# Reading a nanobody interface on a DinB family protein

The target is a DinB family protein from Bacillaceae, possibly a single domain of it.

Target sequence: MNGTDTVVLNIKEIRRRSIKVWQAIPDDKLDWKPDKEAMTCVEMVRHVLESEYYYHLAIKNLGSLKEFDSPFEKIPLQSIKDELEFAASYHQQFLDMITTFSEEDLTNIQ

The site centres on a helix bearing H47, E50, S51, Y54 and Y55, bordered by acidic loop residues D35 and E37 and a stretch from N108 to Q110. The binder is a 113-residue nanobody, numbered sequentially rather than by an antibody scheme.

Starting nanobody: DVQLVESGGGLVQPGGSLRLSCAASESIFYFYLLAWYRQGPGEQRELVALIISGGLALYADSVKGRFTISRDNAKNMVYLLMSNLRPEDTAVYYCNRIGRKPWGQGTQVTVSS

Every structure and binding verdict here comes from computation, not experiment. Each design makes two swaps in the current lead, initially the starting nanobody.

## 1. Positions 26 and 97

What follows from reversing two charges, E to K at position 26 and R to D at position 97? The binder's E26, in CDR1, sits near the target's like-charged D35 and E37, while its CDR3 residue R97 rests against target H47.

Result: A predicted gain, and both swaps enter the current lead. K26 forms a salt bridge with target D35, and D97 hydrogen-bonds to target H47, although packing on target M39 and E73 fades. Replacing repulsion with attraction probably helps, but neither swap can be credited separately.

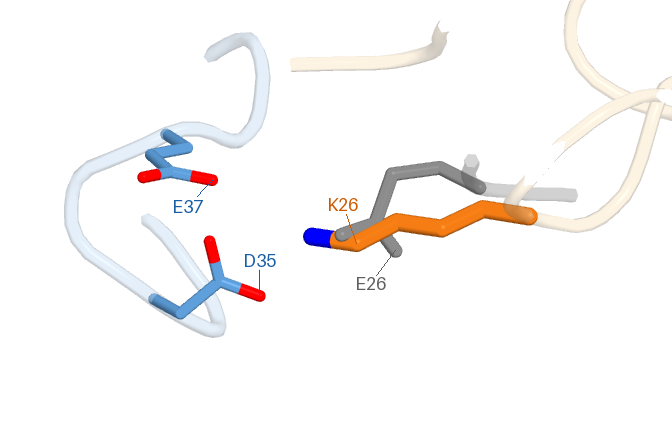
E to K at position 26 beside target D35 and E37, with the old side chain gray, the new one orange and target residues blue. These views use one predicted model apiece and draw its polar contacts as dashes; only those that persist from model to model count as bonds in the text.

## 2. Positions 50 and 59

How does CDR2 take L to F at position 50 and Y to F at position 59? The binder's L50 lies against target Y55, and its Y59 only grazes target N108.

Result: The predicted loss is large, with no reliable binding pose. A rigid ring at 50 may crowd the target's tyrosine.

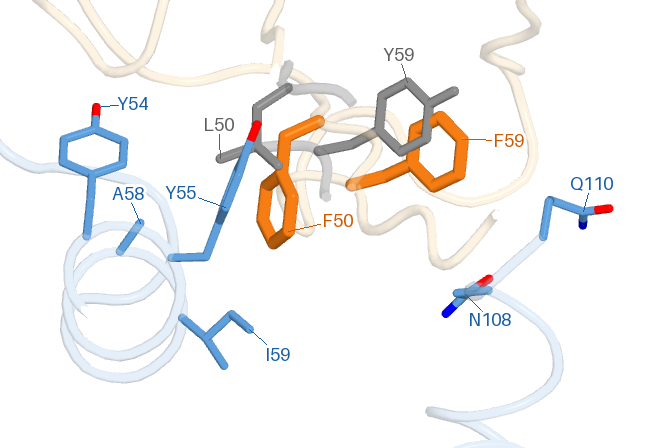
L to F at position 50 and Y to F at position 59, near target Y55 and N108.

## 3. Positions 32 and 50

What about Y to W at position 32 with L to F at position 50? The binder's Y32 covers target V48, S51 and E52, while its L50 meets target Y55.

Result: Another large predicted loss, and the nanobody cannot be placed confidently. Both swaps add bulk against the helix, possibly more than fits.

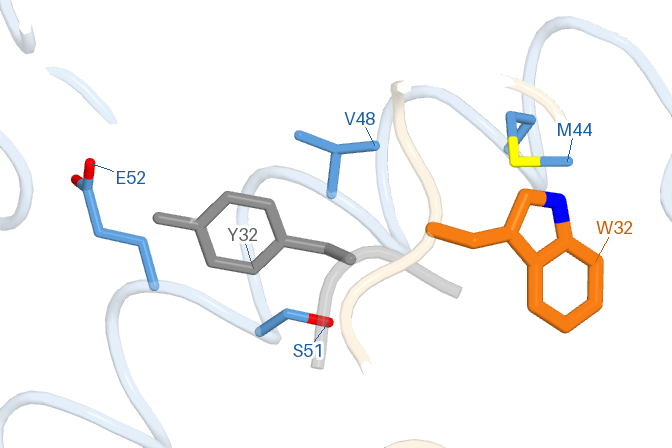
Y to W at position 32, near target V48, S51 and E52.

## 4. Positions 31 and 32

How does CDR1 respond to F to Y at position 31 and Y to G at position 32? The binder's F31 now just brushes target H47, whereas its Y32 spans target V48, S51 and E52.

Result: The pose becomes uncertain, with a large predicted loss. Glycine removes a broad packing surface and may loosen the loop.

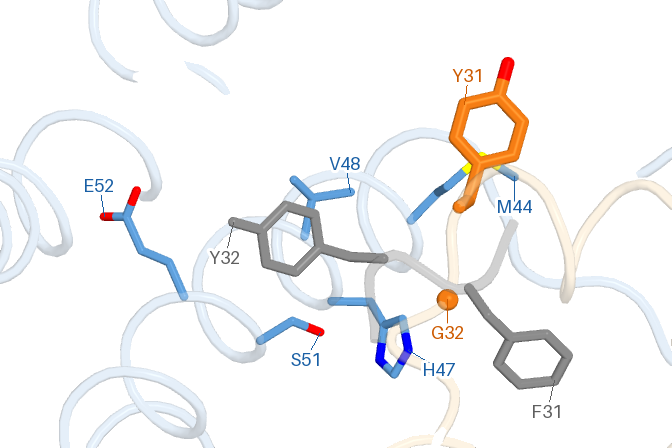
F to Y at position 31 and Y to G at position 32, near target H47, V48, S51 and E52.

## 5. Positions 52 and 99

What comes of I to N at position 52 and G to Y at position 99? The binder's I52 leans on target Y55, and its G99 scarcely reaches target Y54.

Result: A large predicted loss, without a dependable pose. Asparagine offers a ring less nonpolar surface, and replacing glycine may constrain CDR3.

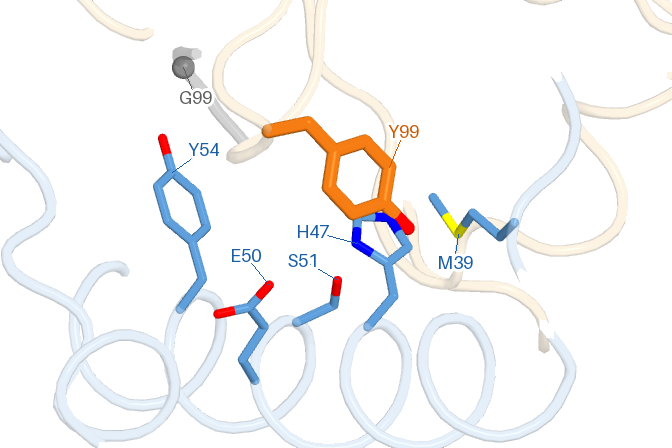
G to Y at position 99, laid onto the earlier pose near target H47, E50 and Y54.

## 6. Positions 56 and 98

Consider L to A at position 56 and I to L at position 98: what changes? The binder's L56 touches target Y55 and I109. Its I98 nestles among target H47, E50, S51, Y54 and F68.

Result: This design suffers a large predicted loss. The pose shifts: A56 meets target V7, while L98 contacts target Y54 and Y55 and makes a backbone hydrogen bond to Y54. Binder A57 loses its backbone bond with target I109. Side-chain shape seems to matter even when both positions stay hydrophobic.

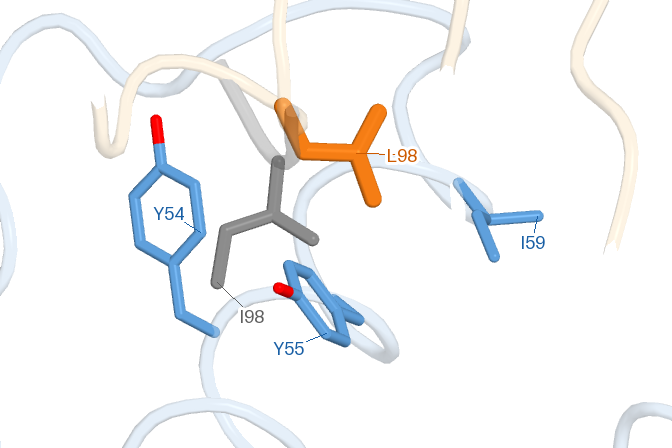
I to L at position 98 near target Y54, Y55 and I59, with the old binder laid onto the new pose.

## 7. Positions 33 and 100

Where do L to P at position 33 and R to M at position 100 lead? The binder's L33 sits against target Y54 and Y55, and its R100 forms salt bridges with target E50 and E73.

Result: No trustworthy pose emerges, and the predicted loss is large. Methionine cannot pair with those acids, and proline may distort the backbone.

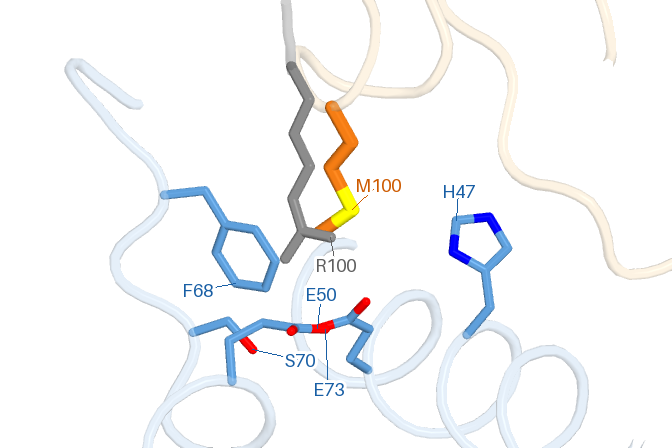
R to M at position 100, laid onto the earlier pose near target E50 and E73.

## 8. Positions 32 and 50

How do Y to L at position 32 and L to I at position 50 fare? The binder's Y32 rests on target V48, S51 and E52, and its L50 on target Y55.

Result: They bring a large predicted loss and leave the placement unresolved. Leucine lacks tyrosine's flat face, while isoleucine branches closer to the backbone; either could spoil the fit.

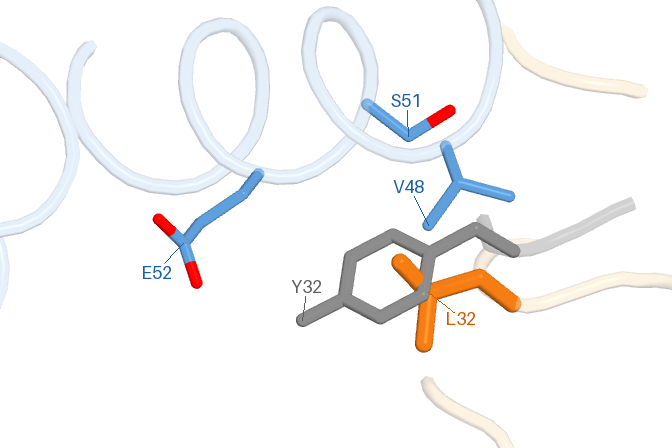
Y to L at position 32, beside target V48, S51 and E52.

## 9. Positions 33 and 56

What do two rings do, L to Y at position 33 and L to F at position 56? The binder's L33 contacts target Y54 and Y55, and its L56 contacts target Y55 and I109.

Result: A large predicted loss, in a shifted pose. Y33 touches target S51, E52, Y55 and F94, hydrogen-bonding to E52, and F56 reaches target V7, N10 and N108. Binder Y32 moves to target I14 and S18, and binder I52 leaves target Y55. The new contacts apparently fail to repay the disrupted ones.

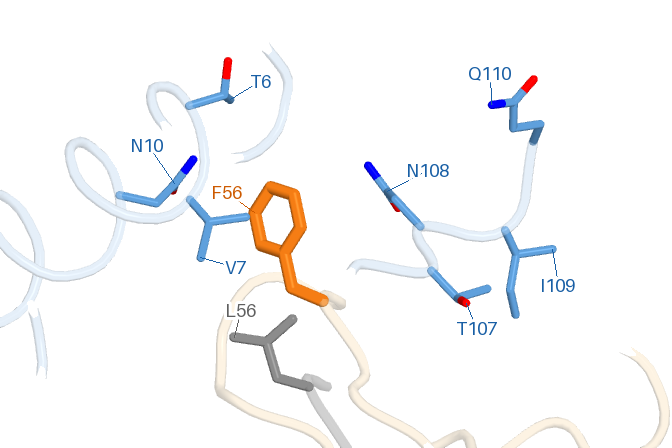
L to F at position 56, near target V7, N10, N108 and I109.

## 10. Positions 50 and 97

What happens with L to P at position 50 and D to N at position 97? The binder's L50 adjoins target Y55, and its D97 hydrogen-bonds to target H47.

Result: The model predicts a large loss. P50 still touches target Y55, but N97 only skims target H47 and S51. A neutral amide may hold histidine less well, and proline may strain the binder's strand.

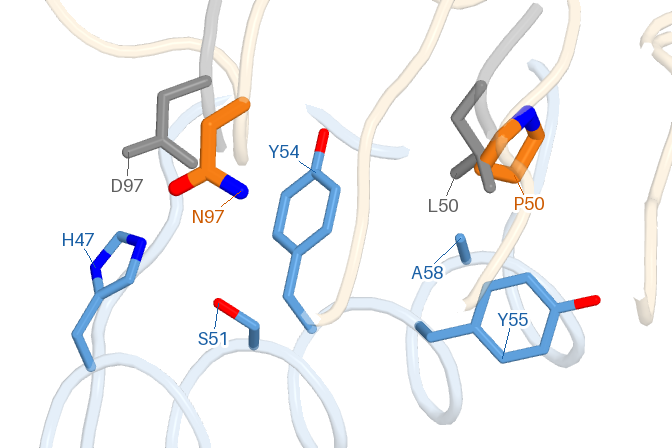
L to P at position 50 and D to N at position 97, near target H47, S51 and Y55.

## 11. Positions 98 and 99

How does CDR3 handle I to S at position 98 and G to M at position 99? The binder's I98 lies between the target's helix and F68, while its G99 hardly meets target Y54.

Result: Confidence in the pose disappears, with a large predicted loss. Small, polar serine probably cannot fill isoleucine's space, and methionine next door does not compensate.

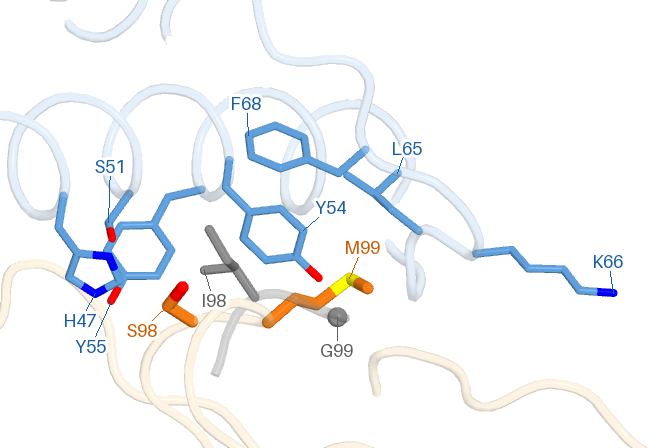
I to S at position 98 and G to M at position 99, near target H47, Y54 and F68.

## 12. Positions 30 and 98

What is the effect of Y to N at position 30 and I to G at position 98? The binder's Y30 lies on target M44, and its I98 touches target H47, E50, S51, Y54 and F68.

Result: A large loss is predicted. N30 keeps only faint contact with target M44, as does G98 with target Y54 and F68. Thinner packing at both spots is the likely cause.

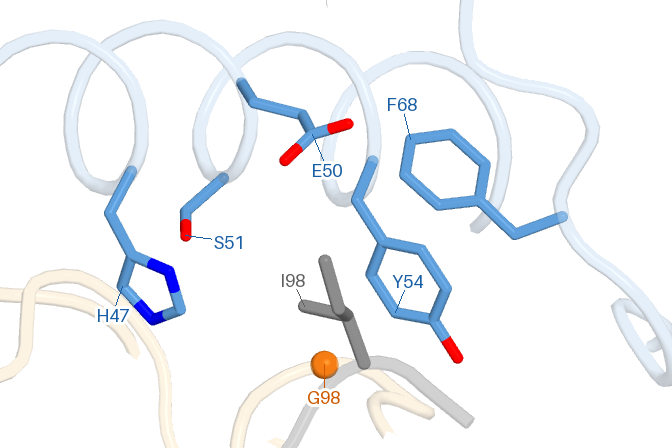
I to G at position 98, among target H47, E50, S51, Y54 and F68.

## 13. Positions 32 and 50

Does the prediction change with Y to L at position 32 and L to V at position 50? The binder's Y32 and L50 cover the target's helix at V48, S51, E52 and Y55.

Result: Against the current lead, it is a large predicted loss with no settled pose. Both side chains shrink, perhaps leaving gaps.

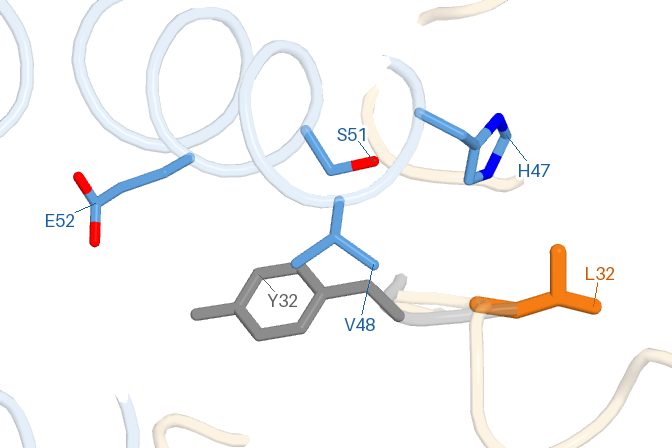
Y to L at position 32, near target H47, V48, S51 and E52.

## 14. Positions 32 and 99

What do added charges bring, Y to E at position 32 and G to R at position 99? The binder's Y32 contacts target V48, S51 and E52, and its G99 grazes target Y54.

Result: A large predicted loss. E32 touches target H47, V48 and S51, with a backbone hydrogen bond to H47, and R99 meets target M39 and H47. However, binder D97 loses its bond to target H47, R100 its bridge to target E50, and L56 its contact with target I109. Disturbing these links may outweigh the additions.

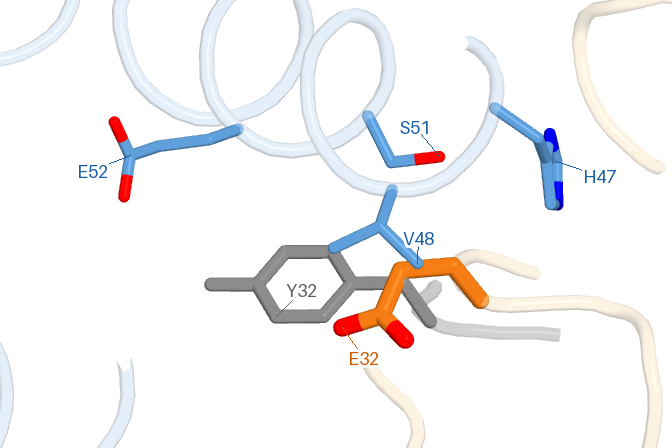
Y to E at position 32, near target H47, V48, S51 and E52.

## 15. Positions 32 and 100

And Y to R at position 32 with R to L at position 100? The binder's Y32 borders target E52, and its R100 pairs with target E50 and E73.

Result: The predicted loss is large and the pose unreliable. Although arginine could suit target E52, the design gives up both a ring and established charge pairing.

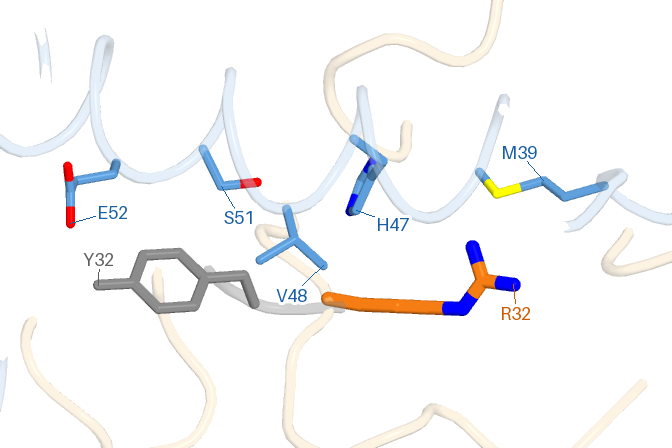
Y to R at position 32, near target H47, V48, S51 and E52.

## 16. Positions 57 and 59

What about moving a hydroxyl, with A to S at position 57 and Y to F at position 59? The binder's A57 hydrogen-bonds through its backbone to target Y55 and to the backbone of target I109. Its Y59 brushes target N108.

Result: A predicted gain, so both swaps join the current lead. S57 keeps both bonds, F59 lightly touches target L62 and G63, and binder L56 adds contact with target Q110. These modest changes do not clearly explain the gain. Since F59 is tolerated here, suspicion in design 2 falls on F50.

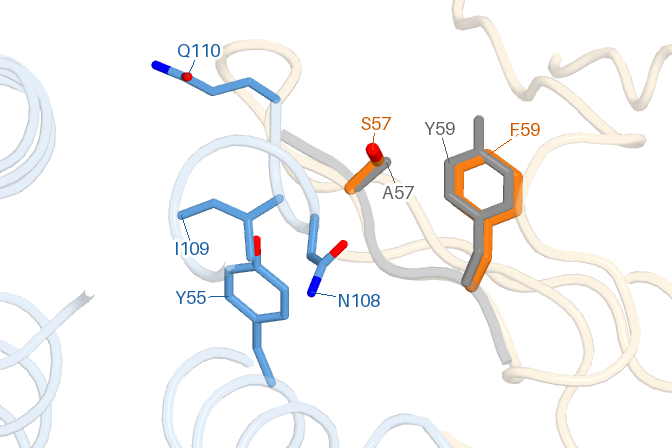
A to S at position 57 and Y to F at position 59, near target Y55, N108, I109 and Q110.

## 17. Positions 57 and 100

How do S to Y at position 57 and R to L at position 100 compare? The binder's S57 makes backbone bonds to target Y55 and I109. Its R100 touches target H47 and pairs with target E50.

Result: They yield a large predicted loss and no credible pose. Leucine cannot form the salt bridge, and tyrosine may obstruct the close backbone approach.

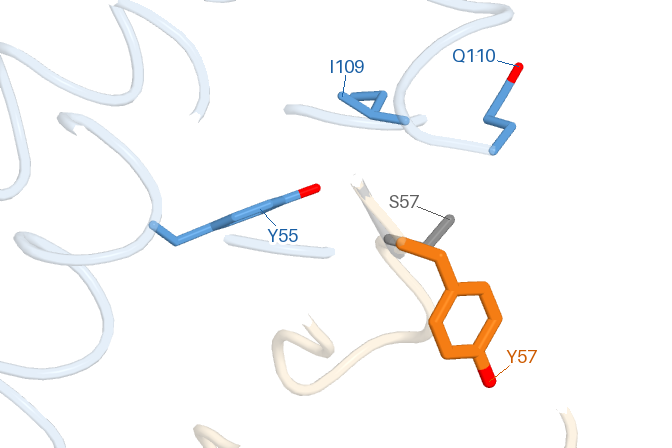
S to Y at position 57, laid onto the earlier pose near target Y55, I109 and Q110.

## 18. Positions 29 and 58

What follows from F to V at position 29 and L to H at position 58? The binder's F29 has no consistent target contact, while its L58 sits against target A58, I59 and G63.

Result: A large predicted loss. V29 also lacks steady contact. H58 touches target I59 and hydrogen-bonds to the backbone of target N108. Binder S57 trades its two bonds for one with the backbone of target Q110. Polar histidine may suit this nonpolar patch poorly, though the swap at 29 could also affect CDR1's shape.

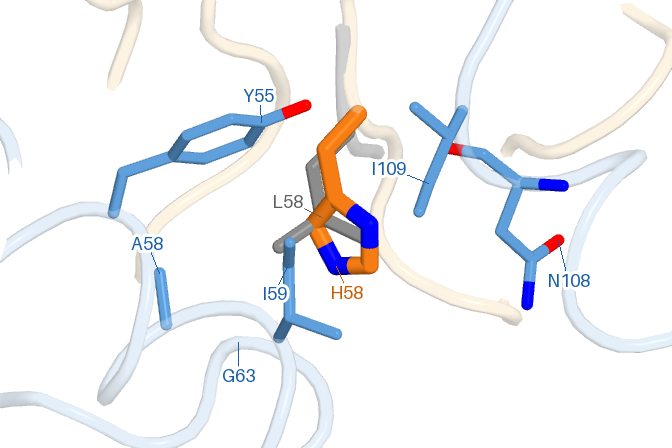
L to H at position 58, near target A58, I59, G63 and N108.

## What this target wants

The best design is number 16, which carries K26, S57, F59 and D97. It shows a large predicted gain over the start, with a confidently modelled interface.

Final nanobody: DVQLVESGGGLVQPGGSLRLSCAASKSIFYFYLLAWYRQGPGEQRELVALIISGGLSLFADSVKGRFTISRDNAKNMVYLLMSNLRPEDTAVYYCNDIGRKPWGQGTQVTVSS

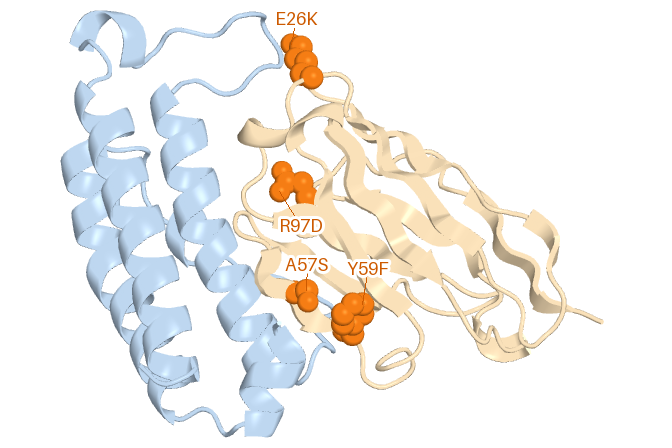
The final complex, with the target pale blue, the binder pale orange and side chains changed from the start as orange spheres.

Because swaps come in pairs, lessons about single positions are inferences. The predictions favor complementary polar groups on the binder: K26 by target D35, D97 by target H47, and R100 by target E50.

They also favor closely fitted packing. Binder Y30 and Y32 lay rings on target M44 and the V48, S51 and E52 patch. The binder's aliphatic L33, L50, I52 and L56 surround target Y55, its L58 covers target A58 and I59, and its I98 fits beside target Y54 and F68. Framework Y37 hydrogen-bonds to target Y54. A small residue at binder position 57 appears to preserve the backbone bond with target I109.

The predictions discourage an acid at binder position 26, loss of the charge at 100, and bulk at 57 or 99. Every design that replaces binder Y32, L50 or I98 shows a large predicted loss, even when the substitute is chemically similar.